A glutamate in a loop of the target lends its negative charge to a site otherwise built largely from strand backbone, glycines and hydrophobic side chains. The target is a YbjN domain-containing protein from Hyphomicrobiales, possibly one domain of it, and the binder is a helical minibinder of 66 residues. All structures and outcomes here are predicted by computation, and none comes from an experiment.

Target sequence: MTDLVRTVSLDDLANVLQLKGFRAQPAEWPGGREALLSAAGGVTFNIVTGNGSPGAYGDFTFFAGFRLEGLALAEICAKWNMERRFARAHGRDGMLNLEMDVLLGSGVGPDYVAAMTDVWNQLLNELLITLRAEAAKTGAGA

Starting binder sequence: MSEAEKLLQEAEEEADEVSEEEFEKSNEAIGVLLYAYIVYNNKDKLDDEETIKILKEKLEKLKKLR

The predicted pose of the binder on its target:
Amino acid sequence: MTDLVRTVSLDDLANVLQLKGFRAQPAEWPGGREALLSAAGGVTFNIVTGNGSPGAYGDFTFFAGFRLEGLALAEICAKWNMERRFARAHGRDGMLNLEMDVLLGSGVGPDYVAAMTDVWNQLLNELLITLRAEAAKTGAGA
Amino acid sequence: MSEAEKLLQEAEEEADEVSEEEFEKSNEAIGVLLYAYIVYNNKDKLDDEETIKILKEKLEKLKKLR
Repeated sequence: MTDLVRTVSLDDLANVLQLKGFRAQPAEWPGGREALLSAAGGVTFNIVTGNGSPGAYGDFTFFAGFRLEGLALAEICAKWNMERRFARAHGRDGMLNLEMDVLLGSGVGPDYVAAMTDVWNQLLNELLITLRAEAAKTGAGA
Repeated sequence: MSEAEKLLQEAEEEADEVSEEEFEKSNEAIGVLLYAYIVYNNKDKLDDEETIKILKEKLEKLKKLR
């Protein structure tokens, strides 16, 4: 019999991160939202809680921000969004942000959050490869 | 070794140290490293003292965060 998961606590999310060997500690977030600070593979990111209440959130967002100067962020983000699934990229004022929303309130399998965390980690790795390639190309434009 | 090359090596060393001890600063280190790479890729063009100055400032700010 498969039990559905409809909510997560911040502690549940921290446990998922820790089981994968990622860091997990509480973080401040605007609007009084609970959040975690994490890192995987030398990349820092947050989990930001969404709809629900402490102990029982029905959705959350993975978020990573990078201060990048000298890169054509609008073009990079447009290409990422055209070619990639799951996470959206946007750039403004020298900041590139990557976000992936996770909805579970309708009921998901018990391994769903862990699987989506693996997807997020893969996308972070792919983003770093993309940014390094763009930095290599940007020197020609100066 | 050019100044840009020395600063790139320094950025790589700082990024490694930040990711080990002060992981919450890793993305700033990544940003500095990518900027250093851009500066390095342009070392044979015009001497751009402003970009070197900016890179030095970014590295000093990153070191203070540790």

That glutamate is the target's Glu69. In the starting model, the binder's second helix runs from the target strands carrying Thr44 and Phe66, past the Glu69 loop, to the helix carrying Leu128 and Ala135. The binder loop before the second helix lies against the target's Leu37, and the third helix reaches toward Glu69. Each mutant alters the binder and is compared with the parent sequence, the best design up to that point.

## Asn27Lys

Asn27Lys is strongly disfavored by the calculation. Asn27, on the second helix, hydrogen bonds to the backbone of the target's Thr44 and Gly65 and packs against Thr44 and Phe66. The mutant cannot be placed reliably on the target. An amide can both donate and accept hydrogen bonds at short reach, which a long, charged lysine probably cannot imitate.

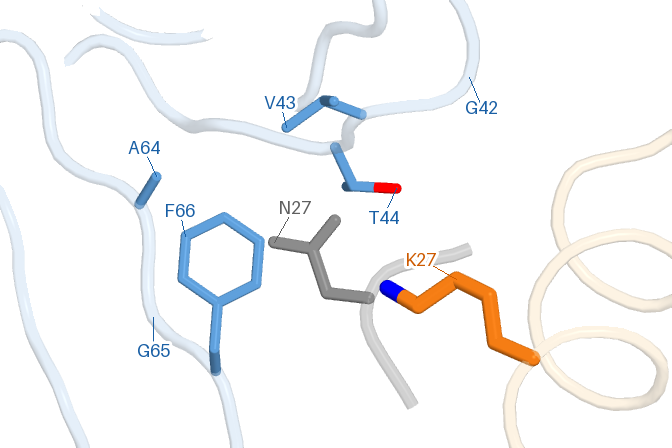
Asn27Lys laid onto the parent's pose near target Thr44, Gly65 and Phe66, with the old side chain gray, the new one orange and target residues blue. Only one of the repeated predictions is pictured each time, with dashes for its possible hydrogen bonds; only those that persist from model to model count as bonds in the text.

## Lys45Val/Lys58His

With Lys45Val/Lys58His, predicted affinity decreases sharply. Lys45, at the far end of the second helix, hydrogen bonds to the backbone of target Gly139, while Lys58 on the third helix forms a salt bridge with target Glu69. No dependable binding mode emerges once both are replaced, and this mutant alone cannot say which change is responsible.

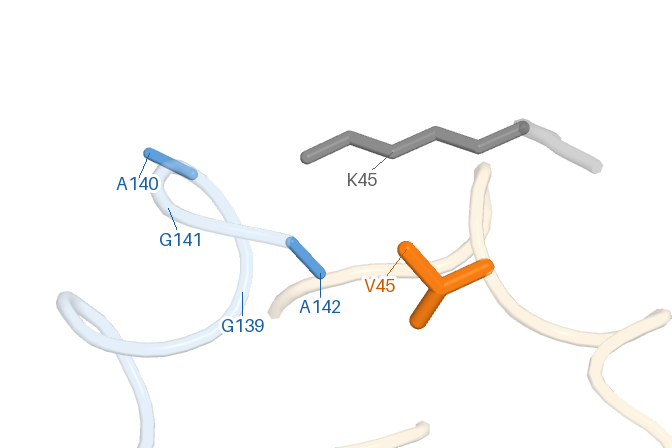
Lys45Val laid onto the parent's pose beside target Gly139 and Ala140.

## Phe23Ile/Gly31Tyr

Phe23Ile/Gly31Tyr ranks far worse. The binder's loop residue Phe23 lies against the target's Arg23, Gln25, Leu37, Ser38 and Ala39, with a backbone hydrogen bond to Thr44. Gly31, on the second helix, only grazes target Arg67 and Leu68. The mutant's placement is uncertain, and either the lost ring or the added bulk could be the cause.

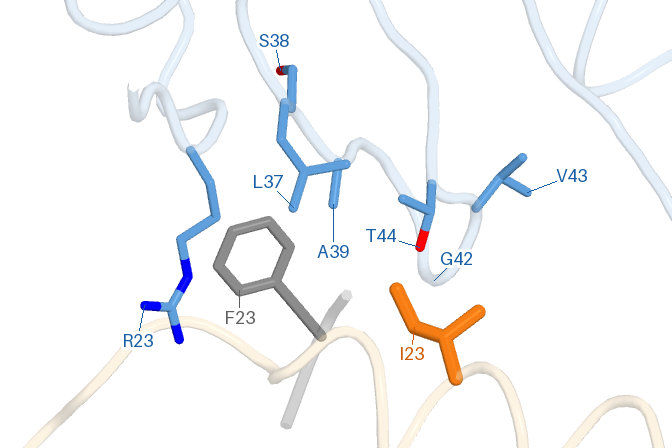
Phe23Ile laid onto the parent's pose among target Arg23, Leu37, Ser38, Ala39 and Thr44.

## Phe23Val

The modelled interaction gets weaker with Phe23Val. There is no trustworthy model of the complex from which to read new contacts. A short, branched valine likely covers too little of the target patch from Arg23 to Ala39 that the flat phenyl ring spans.

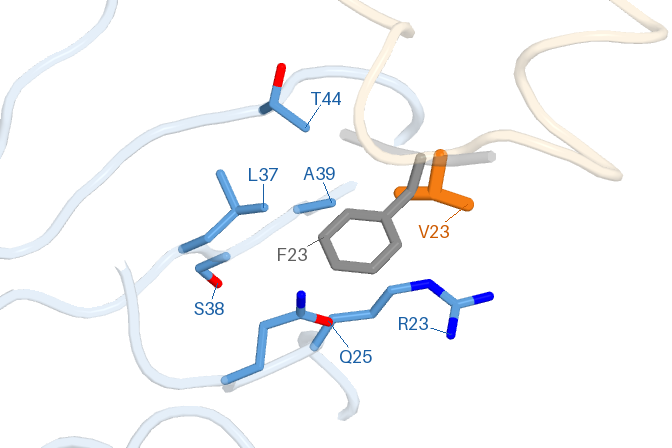
Phe23Val with target Arg23, Gln25, Leu37, Ser38, Ala39 and Thr44.

## Lys45Val

Lys45Val by itself ranks far worse and leaves the binder without a well-defined position. Valine cannot give a side-chain hydrogen bond to target Gly139, has little reach and suits a helix less well, any of which may matter. This change is enough to account for the result of the earlier pair, so the effect of Lys58His stays unknown.

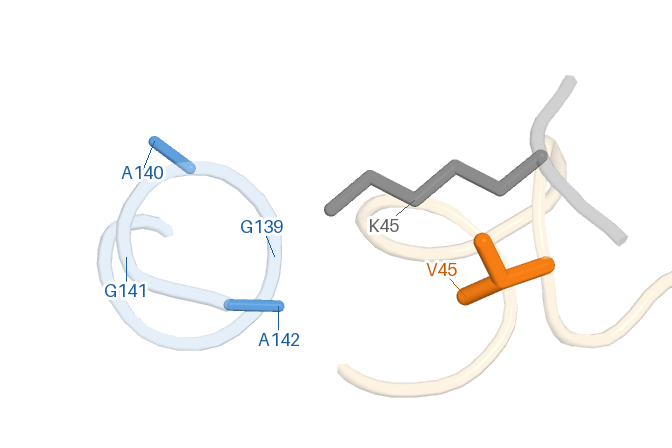
Lys45Val beside the target stretch from Gly139 to Ala142.

## Ser26Leu

The calculation heavily disfavors Ser26Leu. Ser26, early in the second helix, makes only glancing contact with target Gly42 and Thr44, and the mutant yields no convincing complex. Light contact need not mean spare room, and leucine may push the helix away from the target's strand.

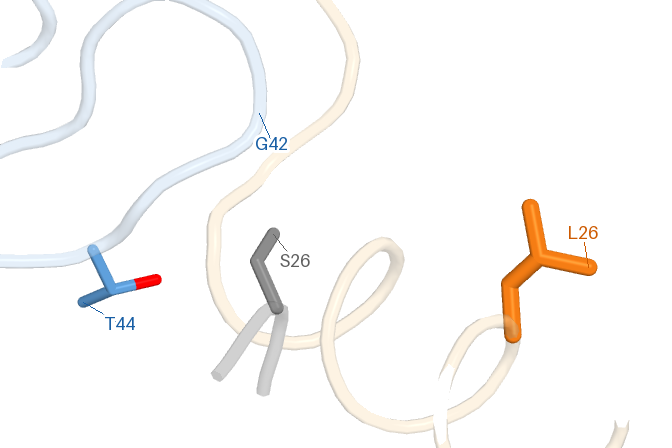
Ser26Leu laid onto the parent's pose next to target Gly42 and Thr44.

## Phe23Trp

Predicted affinity increases with Phe23Trp. Tryptophan keeps the same target partners, Arg23, Gln25, Leu37, Ser38 and Ala39, and the backbone hydrogen bond to Thr44. Elsewhere, binder Glu24 gains a hydrogen bond to target Gln25, and binder Asn41 now packs on target Ala136. Set beside the valine result, this suggests that the patch prefers a broad aromatic face. Trp23 enters the parent sequence.

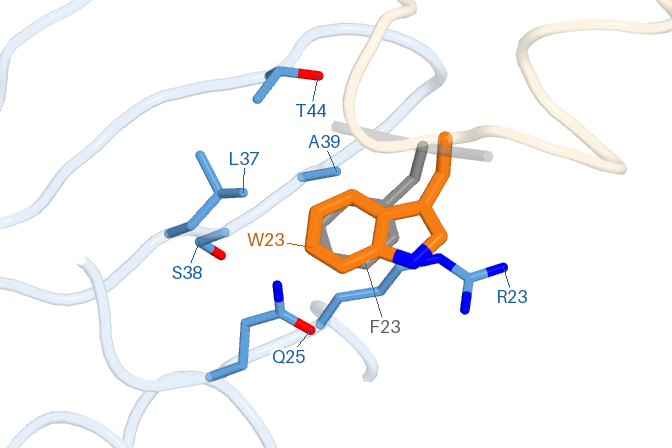
Phe23Trp against target Arg23, Gln25, Leu37, Ser38, Ala39 and Thr44.

## Ser26Leu/Leu34Phe

Ser26Leu/Leu34Phe makes the modelled interaction much weaker. In the parent, Ser26 skims target Gly42 and Thr44, and Leu34, midway along the second helix, rests on target Leu131 and Arg132. The mutant has no reliable docked arrangement. Since Ser26Leu was already very costly alone, little can be concluded about phenylalanine at position 34.

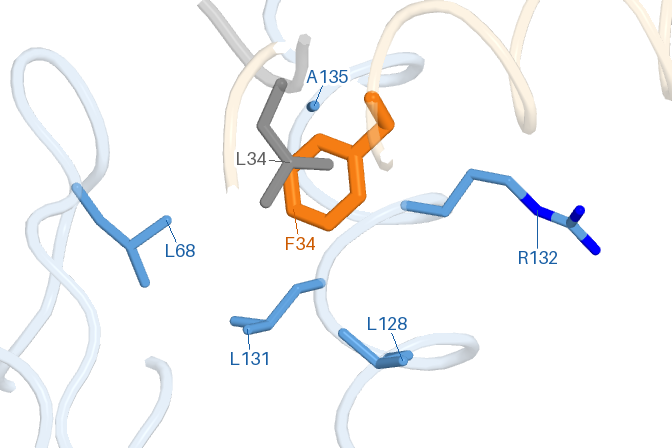
Leu34Phe near target Leu68, Leu128, Leu131, Arg132 and Ala135.

## Glu24Pro

Glu24Pro is strongly favored by the calculation. Glu24, in the loop leading into the second helix, packs on target Leu37 and hydrogen bonds to target Gln25. Proline keeps the packing and gives up the hydrogen bond, so new contacts do not explain the gain. Its ring restricts the backbone and may hold the loop in a shape that presents neighboring Trp23 well. Pro24 is carried forward.

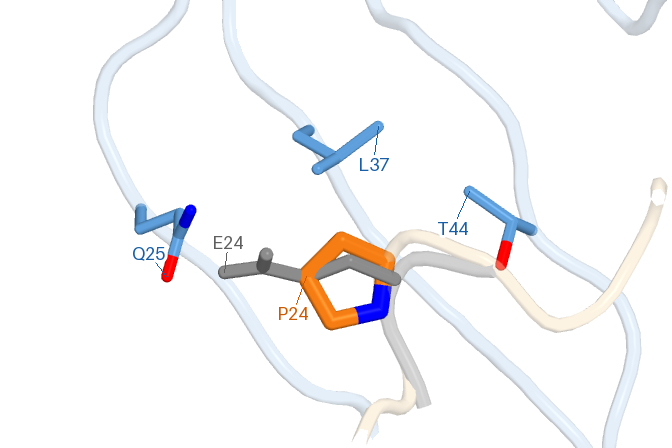
Glu24Pro beside target Gln25, Leu37 and Thr44.

## Pro24Leu

Predicted affinity falls steeply with Pro24Leu. Leucine could in principle replace proline's hydrophobic contact with target Leu37, yet the calculation finds no secure placement for the binder. This supports the inference that proline contributes through its compact shape and backbone constraint more than through hydrophobicity.

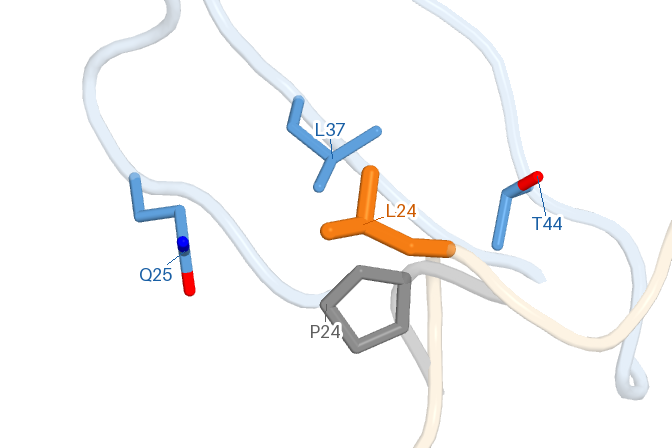
Pro24Leu beside target Gln25, Leu37 and Thr44.

## Lys58Glu

Lys58Glu ranks better. The salt bridge to target Glu69 disappears, the new glutamate has no lasting contact with the target, and binder Ile30 loses its packing on target Val43. The contacts do not explain the improvement, but they show that the salt bridge is dispensable in the model. The parent sequence now includes Glu58.

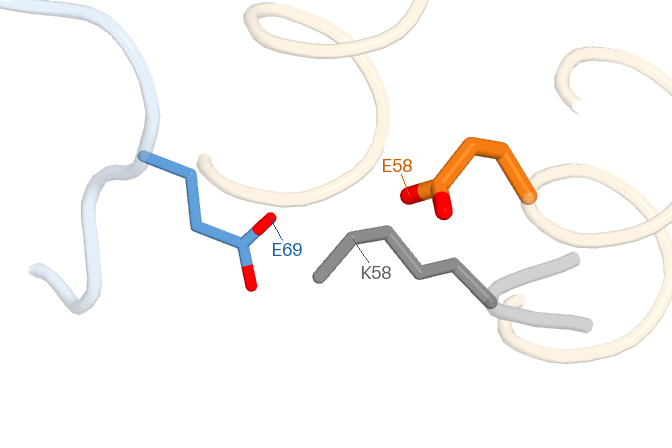
Lys58Glu and target Glu69.

## Glu58Arg

Glu58Arg ranks far worse. Arginine forms a salt bridge with target Glu69, packs on Arg67 and Glu69, and hydrogen bonds to the Arg67 backbone. Binder Glu20 also gains a salt bridge with target Arg23. These attractive-looking contacts do not account for the outcome. Both positive residues at position 58 trail glutamate, so pairing charges with Glu69 is a poor guide here.

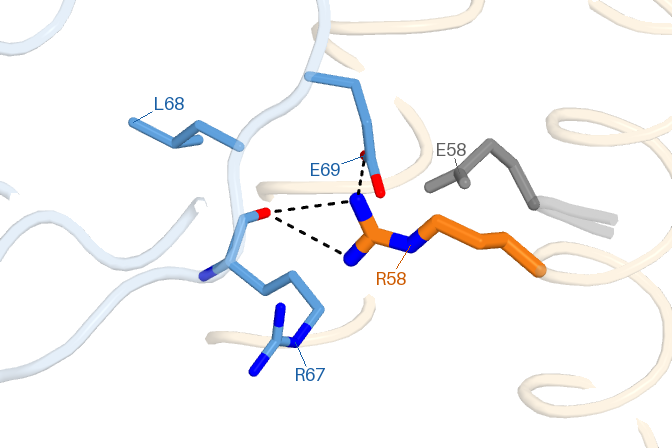
Glu58Arg with target Arg67, Leu68 and Glu69, the parent binder laid onto the mutant's pose.

## Gly31Tyr

With Gly31Tyr alone, the modelled interaction gets far weaker. Glycine brushes target Arg67 and Leu68, whereas the tyrosine mutant has no credible bound position. The helix probably passes too close to the target here to admit a large ring. That could also explain Phe23Ile/Gly31Tyr, although it does not clear the isoleucine.

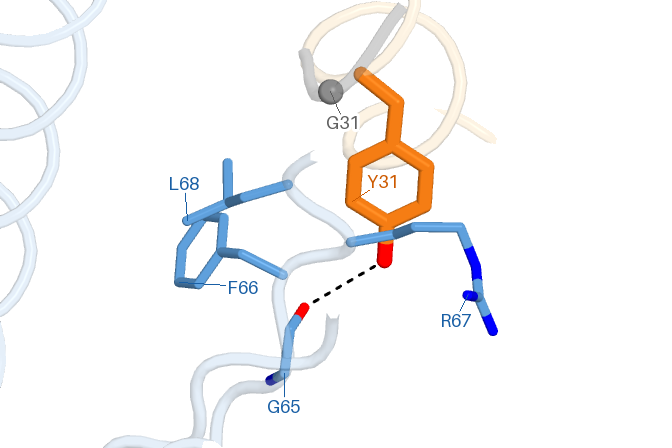
Gly31Tyr against target Gly65, Phe66, Arg67 and Leu68.

## Tyr35Arg

The calculation disfavors Tyr35Arg. Tyr35, on the second helix, packs against target Glu69, but arginine hardly reaches it despite the opposite charge. Binder Ile30 regains its contact with target Val43 without rescuing the mutant. A ring lying against this target loop appears more useful than a flexible positive side chain.

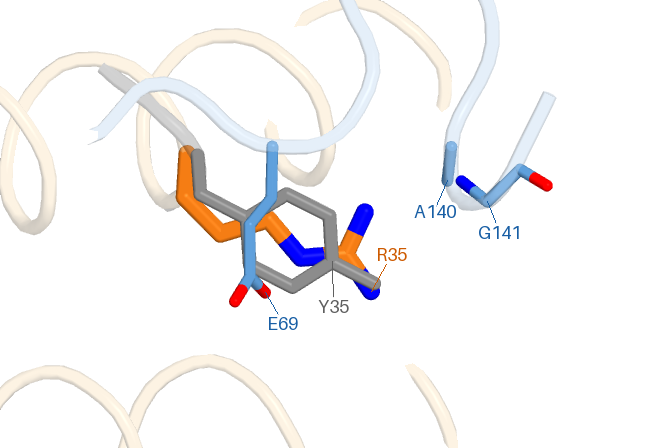
Tyr35Arg near target Glu69, Ala140 and Gly141.

## Asn27Ser

Asn27Ser brings a large decrease in predicted affinity. The mutant gives no reliable complex, even though serine is small and polar. Its hydroxyl is probably too short to bridge the backbone of target Thr44 and Gly65 as the amide does, so excess size is unlikely to be the only problem at this position.

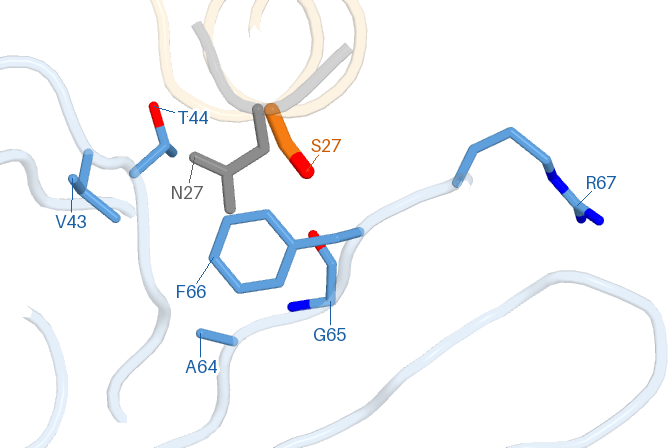
Asn27Ser laid onto the parent's pose near target Thr44, Gly65 and Phe66.

## Lys61Pro

Lys61Pro ranks worse. Lys61, on the third helix, makes only marginal contact with target Glu69, and proline makes no consistent contact at all. So little is lost at the interface that the likelier cause is the helix itself, where proline removes a backbone hydrogen bond and can introduce a kink.

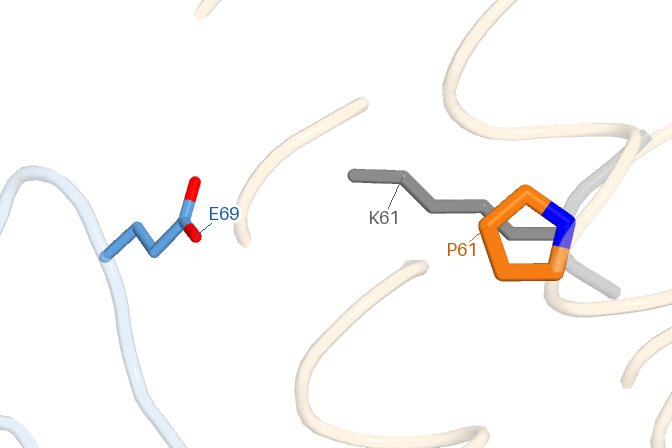
Lys61Pro and target Glu69.

## Ser19Ile/Ile38Val

The modelled interaction gets stronger with Ser19Ile/Ile38Val. On the first helix, Ser19 merely skirts target Arg23 and Gly42, while isoleucine packs on Gly42. On the second, Val38 keeps isoleucine's contacts with target Gly70, Leu71 and Ala135 but loses Thr138. The binder's Ile30, Tyr35 and Asn41 gain packing on target Val43, Gly70 and Ala136, respectively. The helix may sit more snugly, but neither change can be credited separately. Both join the parent sequence.

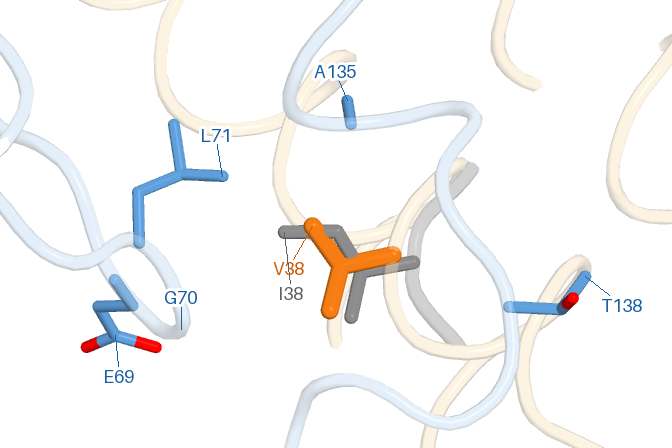
Ile38Val among target Glu69, Gly70, Leu71, Ala135 and Thr138.

## Ser26Gly

Ser26Gly leaves predicted affinity essentially unchanged. Glycine touches target Gly42 and Thr44 as lightly as serine does. Farther away, binder Lys45 no longer packs on target Gly139, and binder Glu58 moves out of a like-charge approach to target Glu69. Together with the leucine result, this suggests that smallness matters more than the hydroxyl. The parent keeps Ser26.

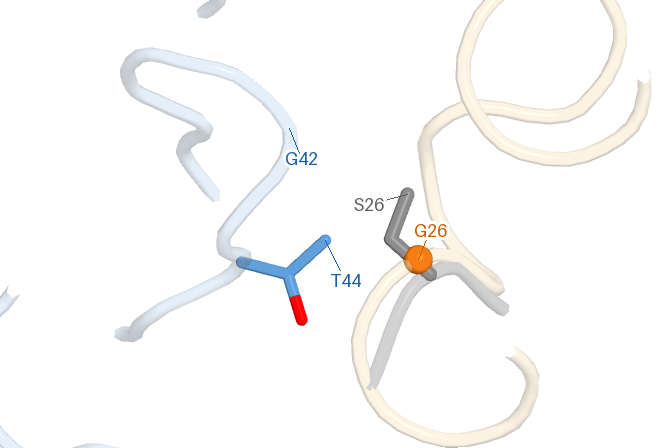
Ser26Gly next to target Gly42 and Thr44.

## Asn27Ile

Asn27Ile is disfavored by a wide margin, and the binder's position again becomes uncertain. Isoleucine is near asparagine in size and might pack on target Phe66, but it offers no side-chain hydrogen bonds to the backbone of Thr44 and Gly65. Lysine, serine and isoleucine all fall far short, which points to a need for the amide's particular reach and chemistry.

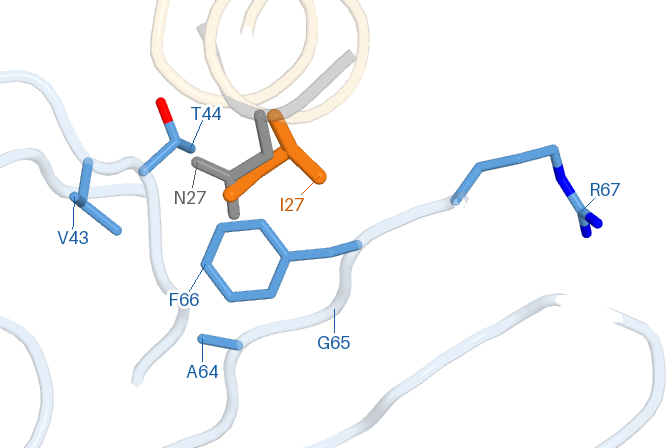
Asn27Ile laid onto the parent's pose near target Thr44, Gly65 and Phe66.

## What the target asks of a binder

The best design overall is Ser19Ile/Phe23Trp/Glu24Pro/Ile38Val/Lys58Glu. It ranks far better than the starting binder, and its interface is predicted with confidence.

Final binder sequence: MSEAEKLLQEAEEEADEVIEEEWPKSNEAIGVLLYAYVVYNNKDKLDDEETIKILKEELEKLKKLR

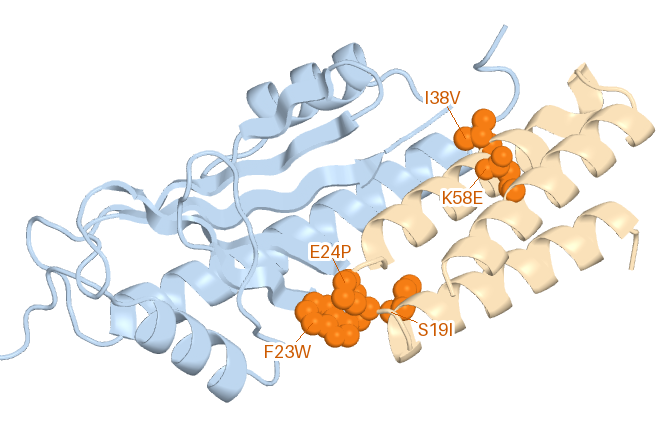
The final complex, with the target pale blue, the binder pale orange and the side chains that differ from the start as orange spheres.

The predictions favor a broad aromatic at binder position 23, where tryptophan covers the target's Arg23, Gln25, Leu37 to Ala39 and Thr44, followed by proline at 24 against Leu37. They favor asparagine at 27 to hydrogen bond with the backbone of target Thr44 and Gly65. Small residues are preferred where the helix passes close to the target: serine or glycine at 26, and glycine at 31.

Hydrophobic packing carries much of the remaining modelled interface. Binder Ile30 meets target Val43, Phe66 and Leu128, and Leu34 meets Leu131 and Arg132, though neither is changed on its own. Tyr35 lies on target Glu69 and Gly70. Ile19 against target Gly42, and Val38 against Gly70, Leu71 and Ala135, are favored as a pair. At the far end, binder Asn41 hydrogen bonds to the backbone of target Ala135, and Asn42 to that of Lys137 and Gly139. Lysine is preferred over valine at 45, although in the final model it packs on target Gly139 without the initial hydrogen bond.

The calculations argue against bulk at binder positions 26 and 31, valine at 23, leucine at 24, replacement of the amide at 27, and proline at 61 in the third helix. They also give no support for aiming positive charge at target Glu69: tyrosine ranks above arginine at 35, and glutamate ranks above both lysine and arginine at 58, even though it ends up near a like charge.